# Reading the interface of a minibinder for a DNA methyltransferase

The target is methylated-DNA--protein-cysteine methyltransferase from Saccharopolyspora.

Target sequence: MSLSWSAFASPFGELTVVATASGVCRVDFAGPDRALGEFDEAALSRDTGVASEAARQLGEYFARQRREFDLPIEWEPLEGLRLHVLRTLHEMVPFGETVSYKQLAELSGRPEASRAVGTIMGSNPVPLLVPCHRVLASGGGLGGFGPGLEAKRRLLVLEGVLEPSLLELDLLS

Starting minibinder sequence: MKTVEELTKEFYEKLYESLRAVMEKYAGPEDKEKRREIKRMYFRMFLESSKIFDKLLEIEKLF

Here is the predicted structure of the unmutated complex.
Amino acid sequence: MSLSWSAFASPFGELTVVATASGVCRVDFAGPDRALGEFDEAALSRDTGVASEAARQLGEYFARQRREFDLPIEWEPLEGLRLHVLRTLHEMVPFGETVSYKQLAELSGRPEASRAVGTIMGSNPVPLLVPCHRVLASGGGLGGFGPGLEAKRRLLVLEGVLEPSLLELDLLS
Amino acid sequence: MKTVEELTKEFYEKLYESLRAVMEKYAGPEDKEKRREIKRMYFRMFLESSKIFDKLLEIEKLF
Repeated sequence: MSLSWSAFASPFGELTVVATASGVCRVDFAGPDRALGEFDEAALSRDTGVASEAARQLGEYFARQRREFDLPIEWEPLEGLRLHVLRTLHEMVPFGETVSYKQLAELSGRPEASRAVGTIMGSNPVPLLVPCHRVLASGGGLGGFGPGLEAKRRLLVLEGVLEPSLLELDLLS
Repeated sequence: MKTVEELTKEFYEKLYESLRAVMEKYAGPEDKEKRREIKRMYFRMFLESSKIFDKLLEIEKLF
């Protein structure tokens, strides 16, 4: 399998995007040394296509110049409920909106599966593009997020769901 | 006789199918702004429906 990648600076540190010929398969809140260490070096190449375009659109998103992504996602490794839930999340939960784990299970046509949805969110290979940060715990808590709850909070502030801190207001001025 | 849970599942399957059909008819794949608007409208309908089904499940549990 041939993989391509792109890395770029963001407000969350260096991010790395990995793609197949079919689409983005990984977004990692880490630089390429950490993010690419699990891949066979012989399978990796510098991207002039999908991964570069994903990096560009993510840059625009962090700059608050883009709210929707126009990027292919590599769904092939995913199957079953995990595939269905992640595709539903990607398709249906827009910028600036949130759902609970229970609501995502309902939206996915599997209302009985809210615990499994929580597990699936923790293993999302493509955060940001498949917006698991928009899925919250019932009772008002943030729930989980692989890159960390502060990153989740800041993404929700960026999307207008949460109020910025005083420090964040100073940085925006 | 279907349970509230089974009816909820069928409703959301139909909602998803309707979303796809409406987008294809009124927006097409190249009209990204219209597609986003249609998705937002359907998402709001989902949120309201979710509240209704939550109340129906509460009623069902009382009996």

All structures and binding outcomes here are computed predictions, and none has been measured in an experiment.

## The face of helix 2 and the start of helix 1

What does K32N/F46M do to the starting binder? Predicted affinity decreases. Binder K32 forms a salt bridge with target D70, and binder F46 rests against target Q103, E106 and L107. The variant cannot be placed reliably on the target, so its contacts are unknown, and losing either the charge or the aromatic ring could be responsible. The starting design remains the parent, meaning the best design so far, from which the next variant is made.

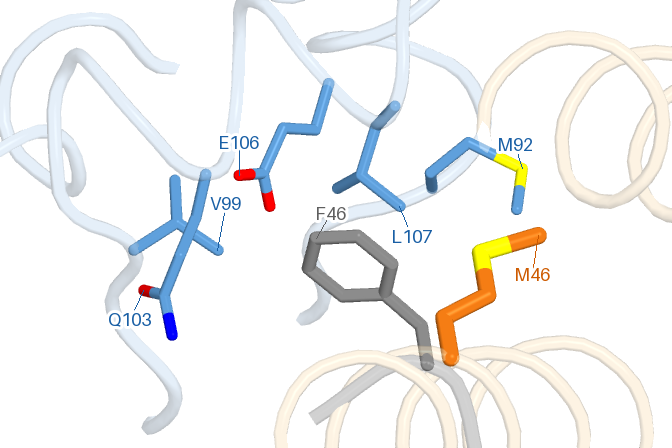
F46M near target M92, V99, Q103, E106 and L107, with the old side chain in gray, the new one in orange and target residues in blue. Only one of the repeated predictions is pictured each time, with dashes for its possible hydrogen bonds; only those that persist from model to model count as bonds in the text.

How does the binder respond to E5S, near the beginning of helix 1? Predicted binding is essentially unchanged. Binder E5 only grazes target P111 and E112, and serine makes no lasting contact, so there seems to be little to lose here. The parent keeps E5.

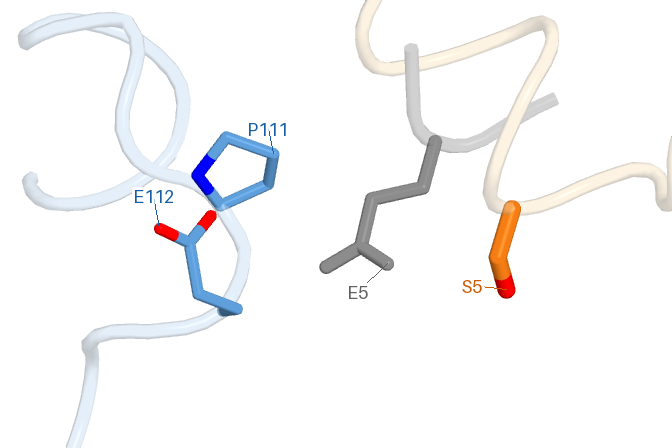
E5S beside target P111 and E112.

What happens with F43V/S50N, both on helix 2? The modelled interaction gets weaker. Binder F43 lies across target loop residues V93, P94, E97 and V99, while binder S50 hydrogen-bonds to target E106. Valine may be too small to cover that largely nonpolar patch, but the variant has no dependable binding geometry and the two effects cannot be separated. The pair is dropped.

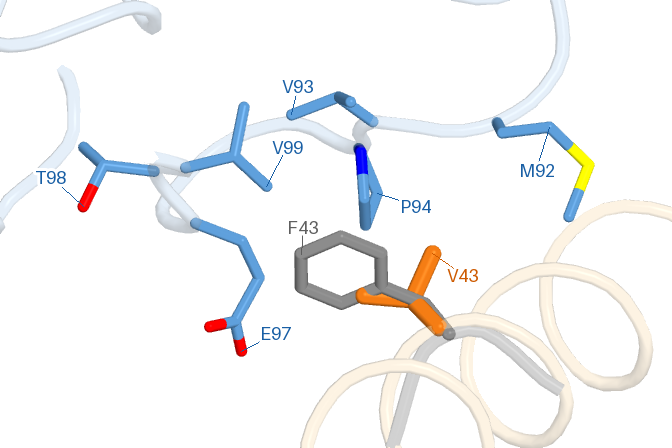
F43V, with the variant laid onto the parent's pose, among target M92, V93, P94, E97, T98 and V99.

## Where both helices meet the target

What comes of T8Q/L47K, one substitution on each helix? The pair is predicted to stabilize the complex. Binder T8 has no persistent partner, whereas the longer Q8 reaches target E106. Binder L47 only brushes target E97 and Q103, whereas K47 hydrogen-bonds to the backbone of target T98. Longer polar side chains seem to suit these polar sites, though neither can take the credit alone.

Elsewhere, binder Y12 and Y16 gain contact with target L107 and T88, respectively, and binder K39 bonds to the backbone of target H90. Binder F46 and S50 lose touch with target E106. This variant becomes the parent.

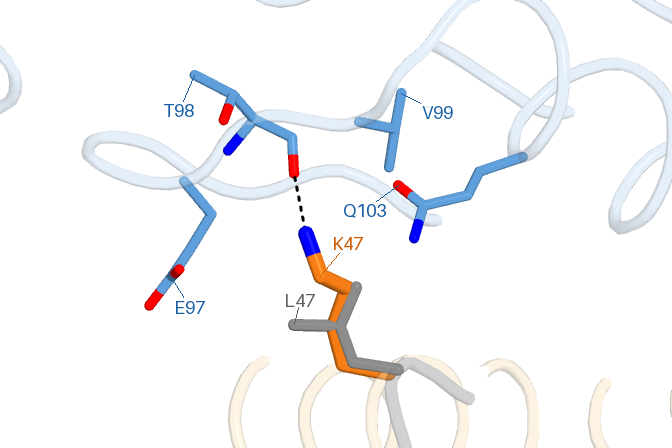
L47K beside target E97, T98, V99 and Q103.

How does K9H/F46L compare with this parent? Predicted affinity is much lower. In the parent, binder K9 lies against target G109, and binder F46 against target Q103 and L107. The variant's placement is too uncertain to show new contacts. Leucine is hydrophobic but may not fill the space of a broad ring, and histidine at position 9 could also contribute. Neither is kept.

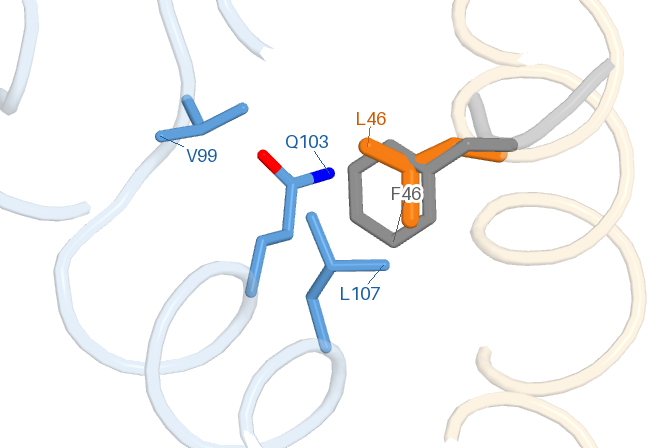
F46L with target V99, Q103 and L107.

What if V22Q/L57K replaces two hydrophobic residues that have no steady partner on the target? Predicted affinity increases greatly. Binder Q22 still makes no lasting contact, but K57 forms a salt bridge with target E106, despite lying near the like charge of target K102. Binder R36 also gains a salt bridge with target E68, and binder F46 reaches target V99. The charge pair at position 57 is the most direct explanation, although an indirect effect of Q22 remains possible. Both substitutions are carried forward.

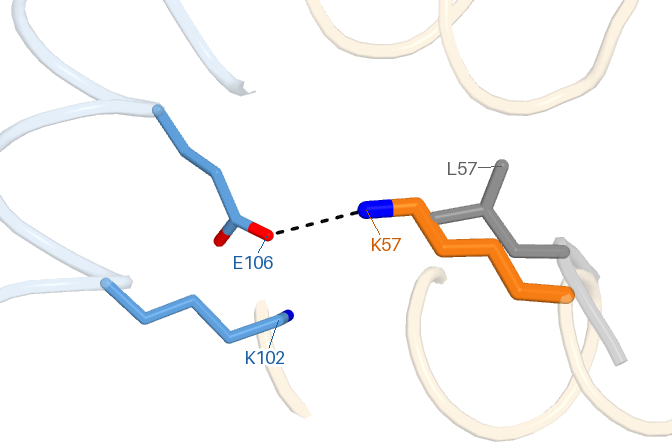
L57K beside target K102 and E106.

What is the effect of Y12E alone? Predicted binding is far weaker. Binder Y12 sits against target E106 and L107, and with glutamate in its place the complex can no longer be modelled with confidence. A negative charge would plausibly repel E106 and make a poor neighbor for the nonpolar L107. The parent keeps its tyrosine.

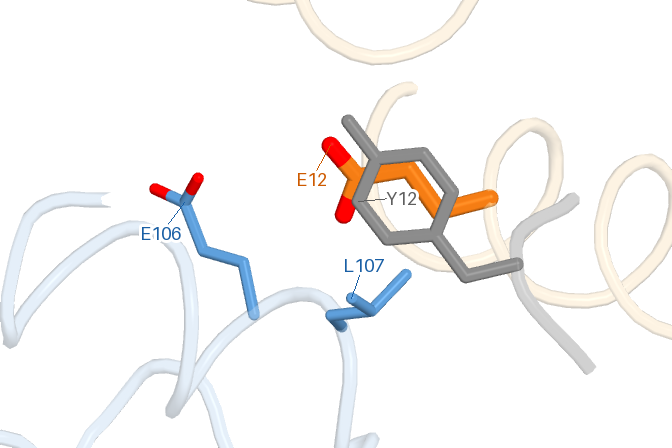
Y12E next to target E106 and L107.

## The target's P94 loop and its flanking helices

How does the target's loop receive the binder substitutions R40I/F43W? They are predicted to destabilize the complex substantially. Binder R40 touches target P94, hydrogen-bonds to the backbone of F95 and forms a salt bridge with E97, and isoleucine does none of this.

Binder W43 keeps the partners of F43 and adds contact with target M92 and a hydrogen bond to E97. However, binder R36 loses its bridge to target E68, and binder K39 its bond to target H90. Losing the arginine is a likely cost, though the bulkier ring may also disturb the fit. The parent is retained.

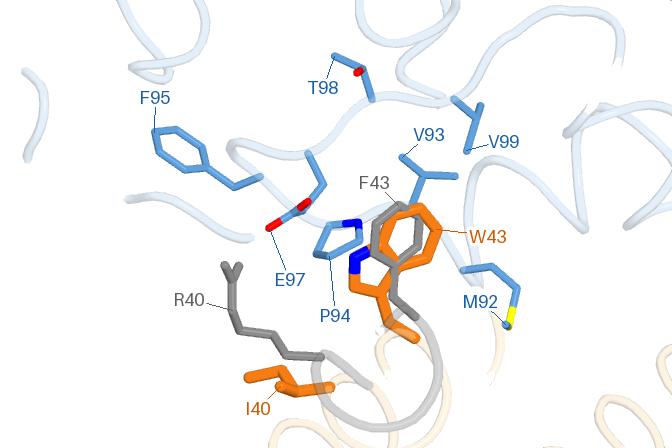
R40I/F43W against target M92, V93, P94, F95, E97, T98 and V99.

What does K57T do near the end of helix 2? Predicted affinity decreases sharply. Threonine makes no stable contact, so the salt bridge to target E106 disappears, and binder K39 also loses its contacts with target H90, M92 and P94. A regained hydrogen bond from binder S50 to target E106 does not compensate. This single substitution suggests that a long, charged side chain is valuable here, and K57 stays.

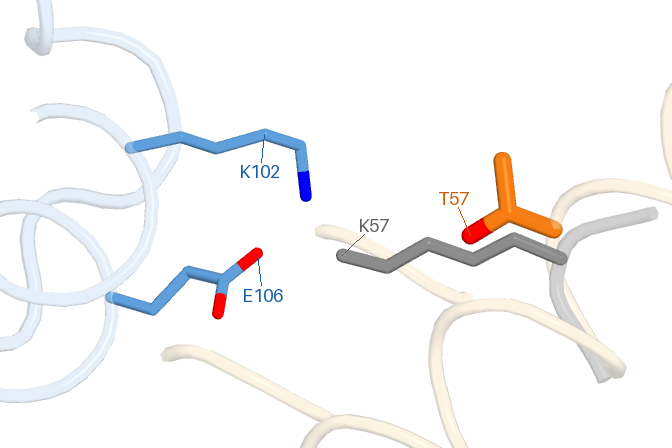
K57T near target K102 and E106.

Does L19V, an exchange of one aliphatic residue for another, make a difference? The modelled interaction gets much weaker. Both side chains touch target M92, so the local contacts do not explain the result. Farther away, binder Q8 loses a hydrogen bond to target E106 and binder K39 loses target H90 and M92, while binder K47 and S50 gain contacts. Valine branches close to the backbone and is less favorable in helices, which may shift how the binder sits. L19 is kept.

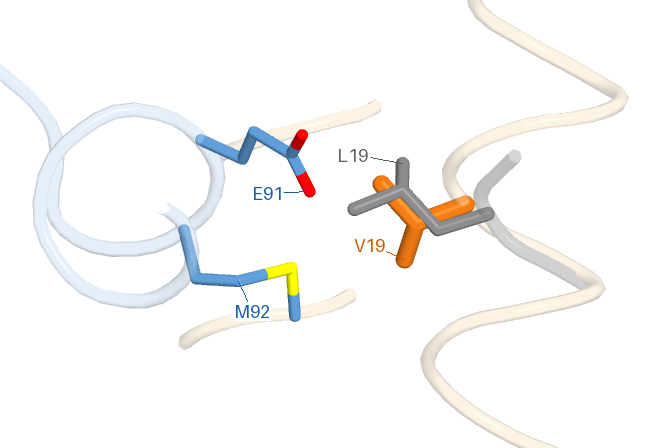
L19V beside target E91 and M92.

What follows when Q8Y/F46W introduces two large aromatic residues? Predicted affinity is far lower. Binder Q8 hydrogen-bonds to target E106, and binder F46 nestles among target V99, Q103 and L107. No trustworthy arrangement emerges for the variant, so crowding by either new ring is only a possible explanation. The parent is unchanged.

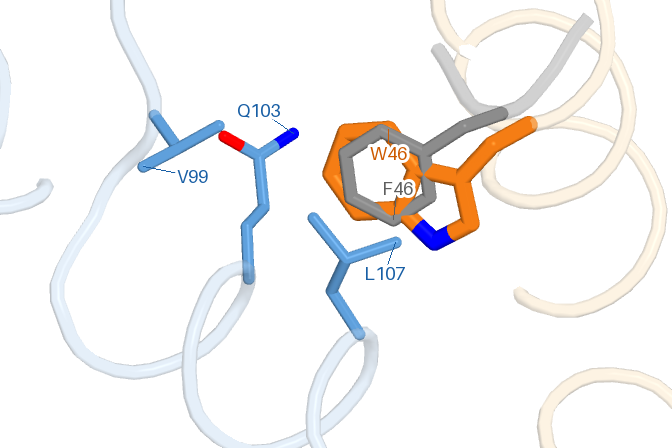
F46W among target V99, Q103 and L107.

## The polar patch at target K102, Q103 and E106

How does R20W/K57E fare, removing one positive charge and reversing another? Predicted affinity stays about level. Binder R20 has a salt bridge with target E91, which W20 hardly reaches. Binder E57 gives up the bridge to target E106 but forms one with target K102.

Because the target offers both charges here, position 57 can apparently pair with either, although opposing effects of the two substitutions might also cancel. The parent keeps R20 and K57.

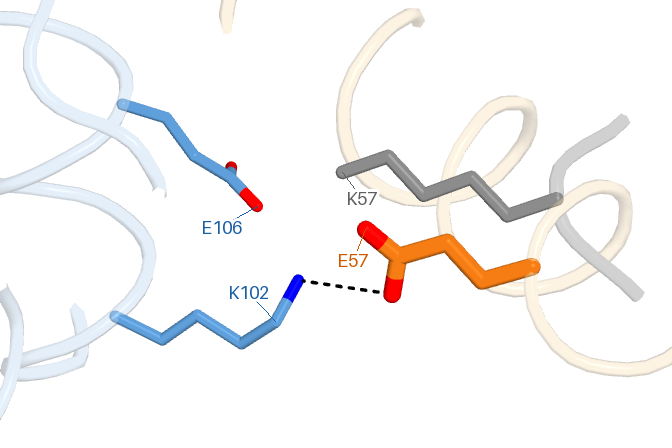
K57E with target K102 and E106.

What does S50N do on its own? Predicted binding is stronger. In this parent, binder S50 hydrogen-bonds to target Q103. Asparagine bonds to both Q103 and E106 and also lies against Q103, probably because its amide reaches farther and offers separate donor and acceptor groups. The gain comes even though binder Q8 loses its hydrogen bond to target E106 and binder R36 its bridge to target E68.

N50 joins the parent. The result also points to F43V as the likelier cost in F43V/S50N, though that variant has a different parent.

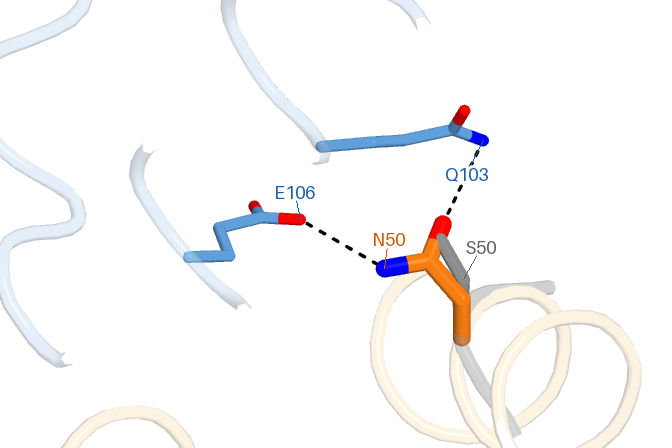
S50N beside target Q103 and E106.

## Around target M92 and L107

What is the result of Q8H/L19M on helix 1? The pair is predicted to destabilize the complex greatly. Binder Q8 now only skims target E106, while binder L19 rests on target M92. The variant's position on the target is unresolved, so contacts cannot tell us whether the histidine ring, the more flexible methionine or both are responsible. Neither is carried forward.

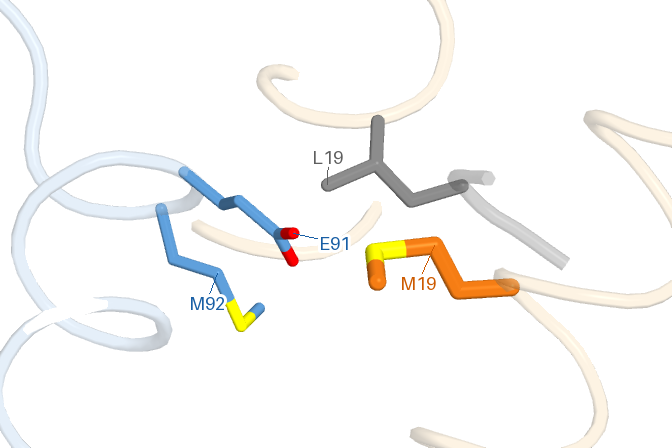
L19M near target E91 and M92.

What about two asparagines, as in L19N/K47N? The modelled interaction is about as strong as before. Binder N19 preserves leucine's contact with target M92 and adds a hydrogen bond to the backbone of target E91. Binder N47 loses lysine's bonds to target Q103 and the T98 backbone, while binder K32 gains a salt bridge with target D70.

Gains and losses may balance. Asparagine also branches at the same point as leucine, which could explain why it is tolerated where valine is not. The parent stays as it is.

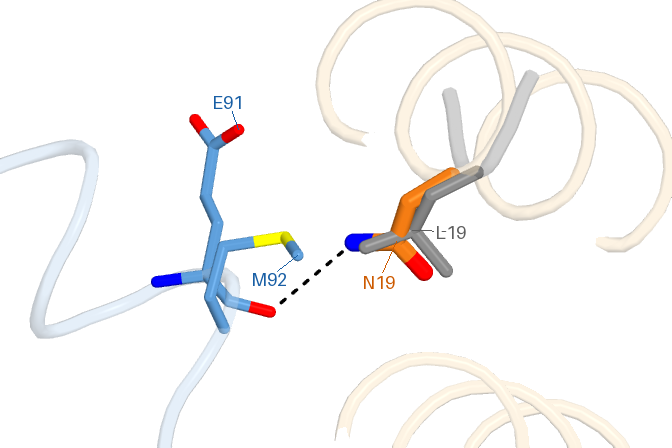
L19N with target E91 and M92.

How does Y12L/D54E affect the complex? Predicted affinity is roughly the same. Binder L12 still touches target E106 but lacks tyrosine's contact with L107. Binder E54, like D54, forms a salt bridge with target K102 while lying near the negative E106. Position 12 remains uncharged and position 54 remains acidic, which may be why so little changes. The variant is not adopted.

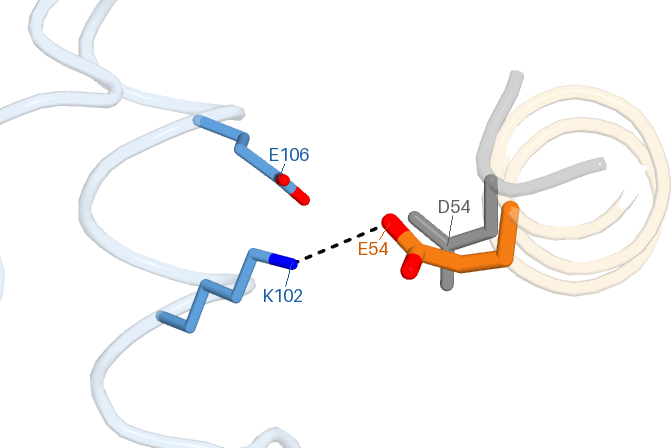
D54E beside target K102 and E106.

What does Y16L do, one turn farther along helix 1? Predicted affinity is higher. Binder Y16 contacts target T88, E91 and M92 and hydrogen-bonds to E91. Leucine gives up E91 but keeps T88 and M92 and adds L107, while binder L19 and R20 settle against target E91.

A compact nonpolar side chain seems to fit between M92 and L107 well enough to outweigh the lost hydrogen bond. L16 becomes part of the parent.

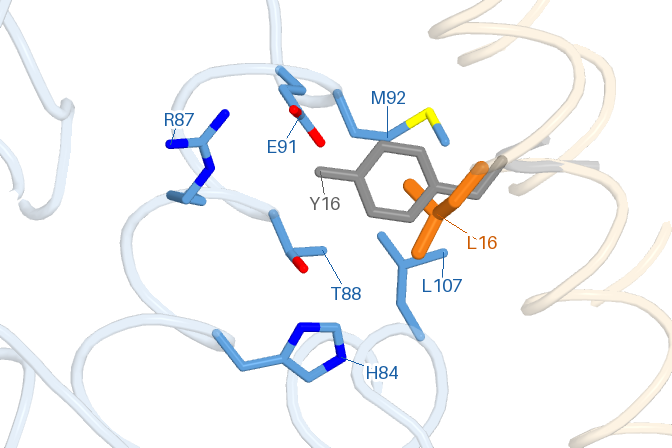
Y16L among target H84, R87, T88, E91, M92 and L107.

With L16 in place, what does Y12L/R20F bring? Predicted binding is much weaker. Binder L12 retains tyrosine's contacts with target E106 and L107, although binder Q8 loses touch with E106. Binder F20 lies against target E91 but cannot replace arginine's salt bridge.

That bridge may matter, yet R20W and Y12L each appear in earlier variants with little net change. Perhaps R20 or Y12 becomes more important once Y16 is gone, but this pair cannot settle the point. Both substitutions are discarded.

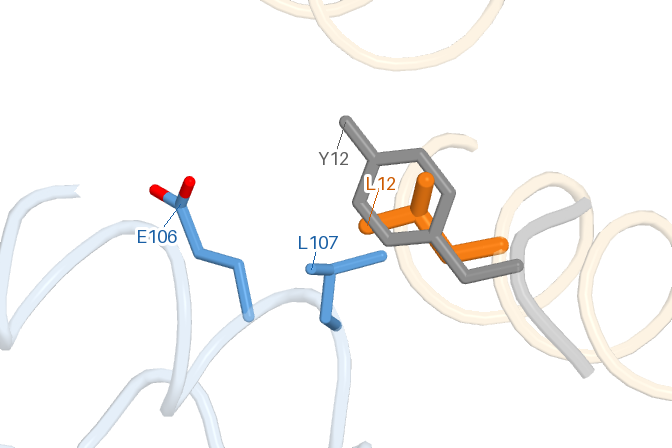
Y12L next to target E106 and L107.

What happens when K39Y puts a ring beside the target's loop? Predicted affinity decreases steeply. Binder K39 lies along target M92 and P94, forms a salt bridge with E68 and hydrogen-bonds to the backbone of H90. Tyrosine keeps M92 and P94 but trades those polar links for a bond to the backbone of target V93. Binder K32 also loses its bridge to target D70, although binder R36 gains one to target E68.

Lysine probably suits this site because it combines a flexible nonpolar stem with a charged tip. The parent keeps K39.

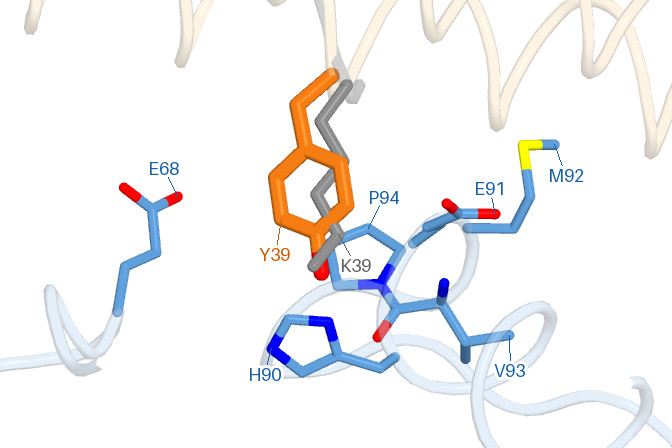
K39Y among target E68, H90, E91, M92, V93 and P94.

## The interface as a whole

The best design of the series carries T8Q/Y16L/V22Q/L47K/S50N/L57K. Its predicted binding is far stronger than that of the starting design, and its interface is modelled with confidence.

Final sequence: MKTVEELQKEFYEKLLESLRAQMEKYAGPEDKEKRREIKRMYFRMFKESNKIFDKLKEIEKLF

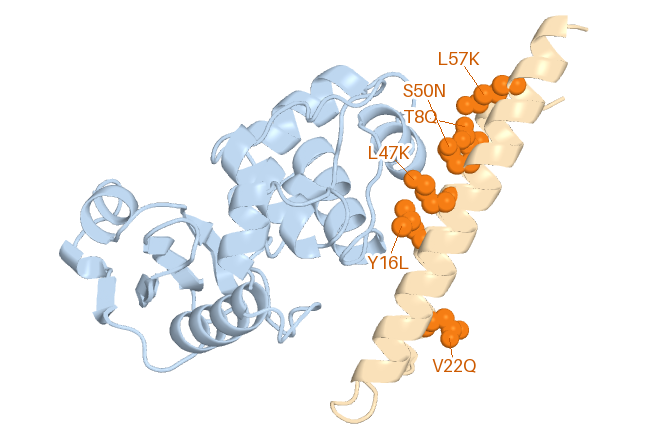
The whole final complex, with the target in pale blue, the binder in pale orange and side chains that differ from the start as orange spheres.

The predictions favor a nonpolar center, with binder F43 over target V93, P94 and V99, and binder F46 and L16 against target M92 and L107. Binder Y12 and L19 extend this surface. Leucine at position 16 is supported by a single substitution. The case for the phenylalanines is less direct, since every replacement lowers predicted affinity but comes with a second change.

Around that center, the predictions favor polar side chains long enough to reach their partners. The clearest cases are asparagine at binder position 50 for target Q103 and E106, lysine at 39 for target E68 and the H90 backbone, and a charged residue at 57 for target E106 or K102. With evidence only from paired substitutions, they also favor keeping binder R40 by target E97, binder R20 by target E91, and binder Q8 and K47 by target E106 and T98, respectively.

On the binder, the predictions argue against an acid at position 12, valine at 19, tyrosine at 39 and threonine at 57, and they suggest caution in enlarging or shrinking the rings at 43 and 46.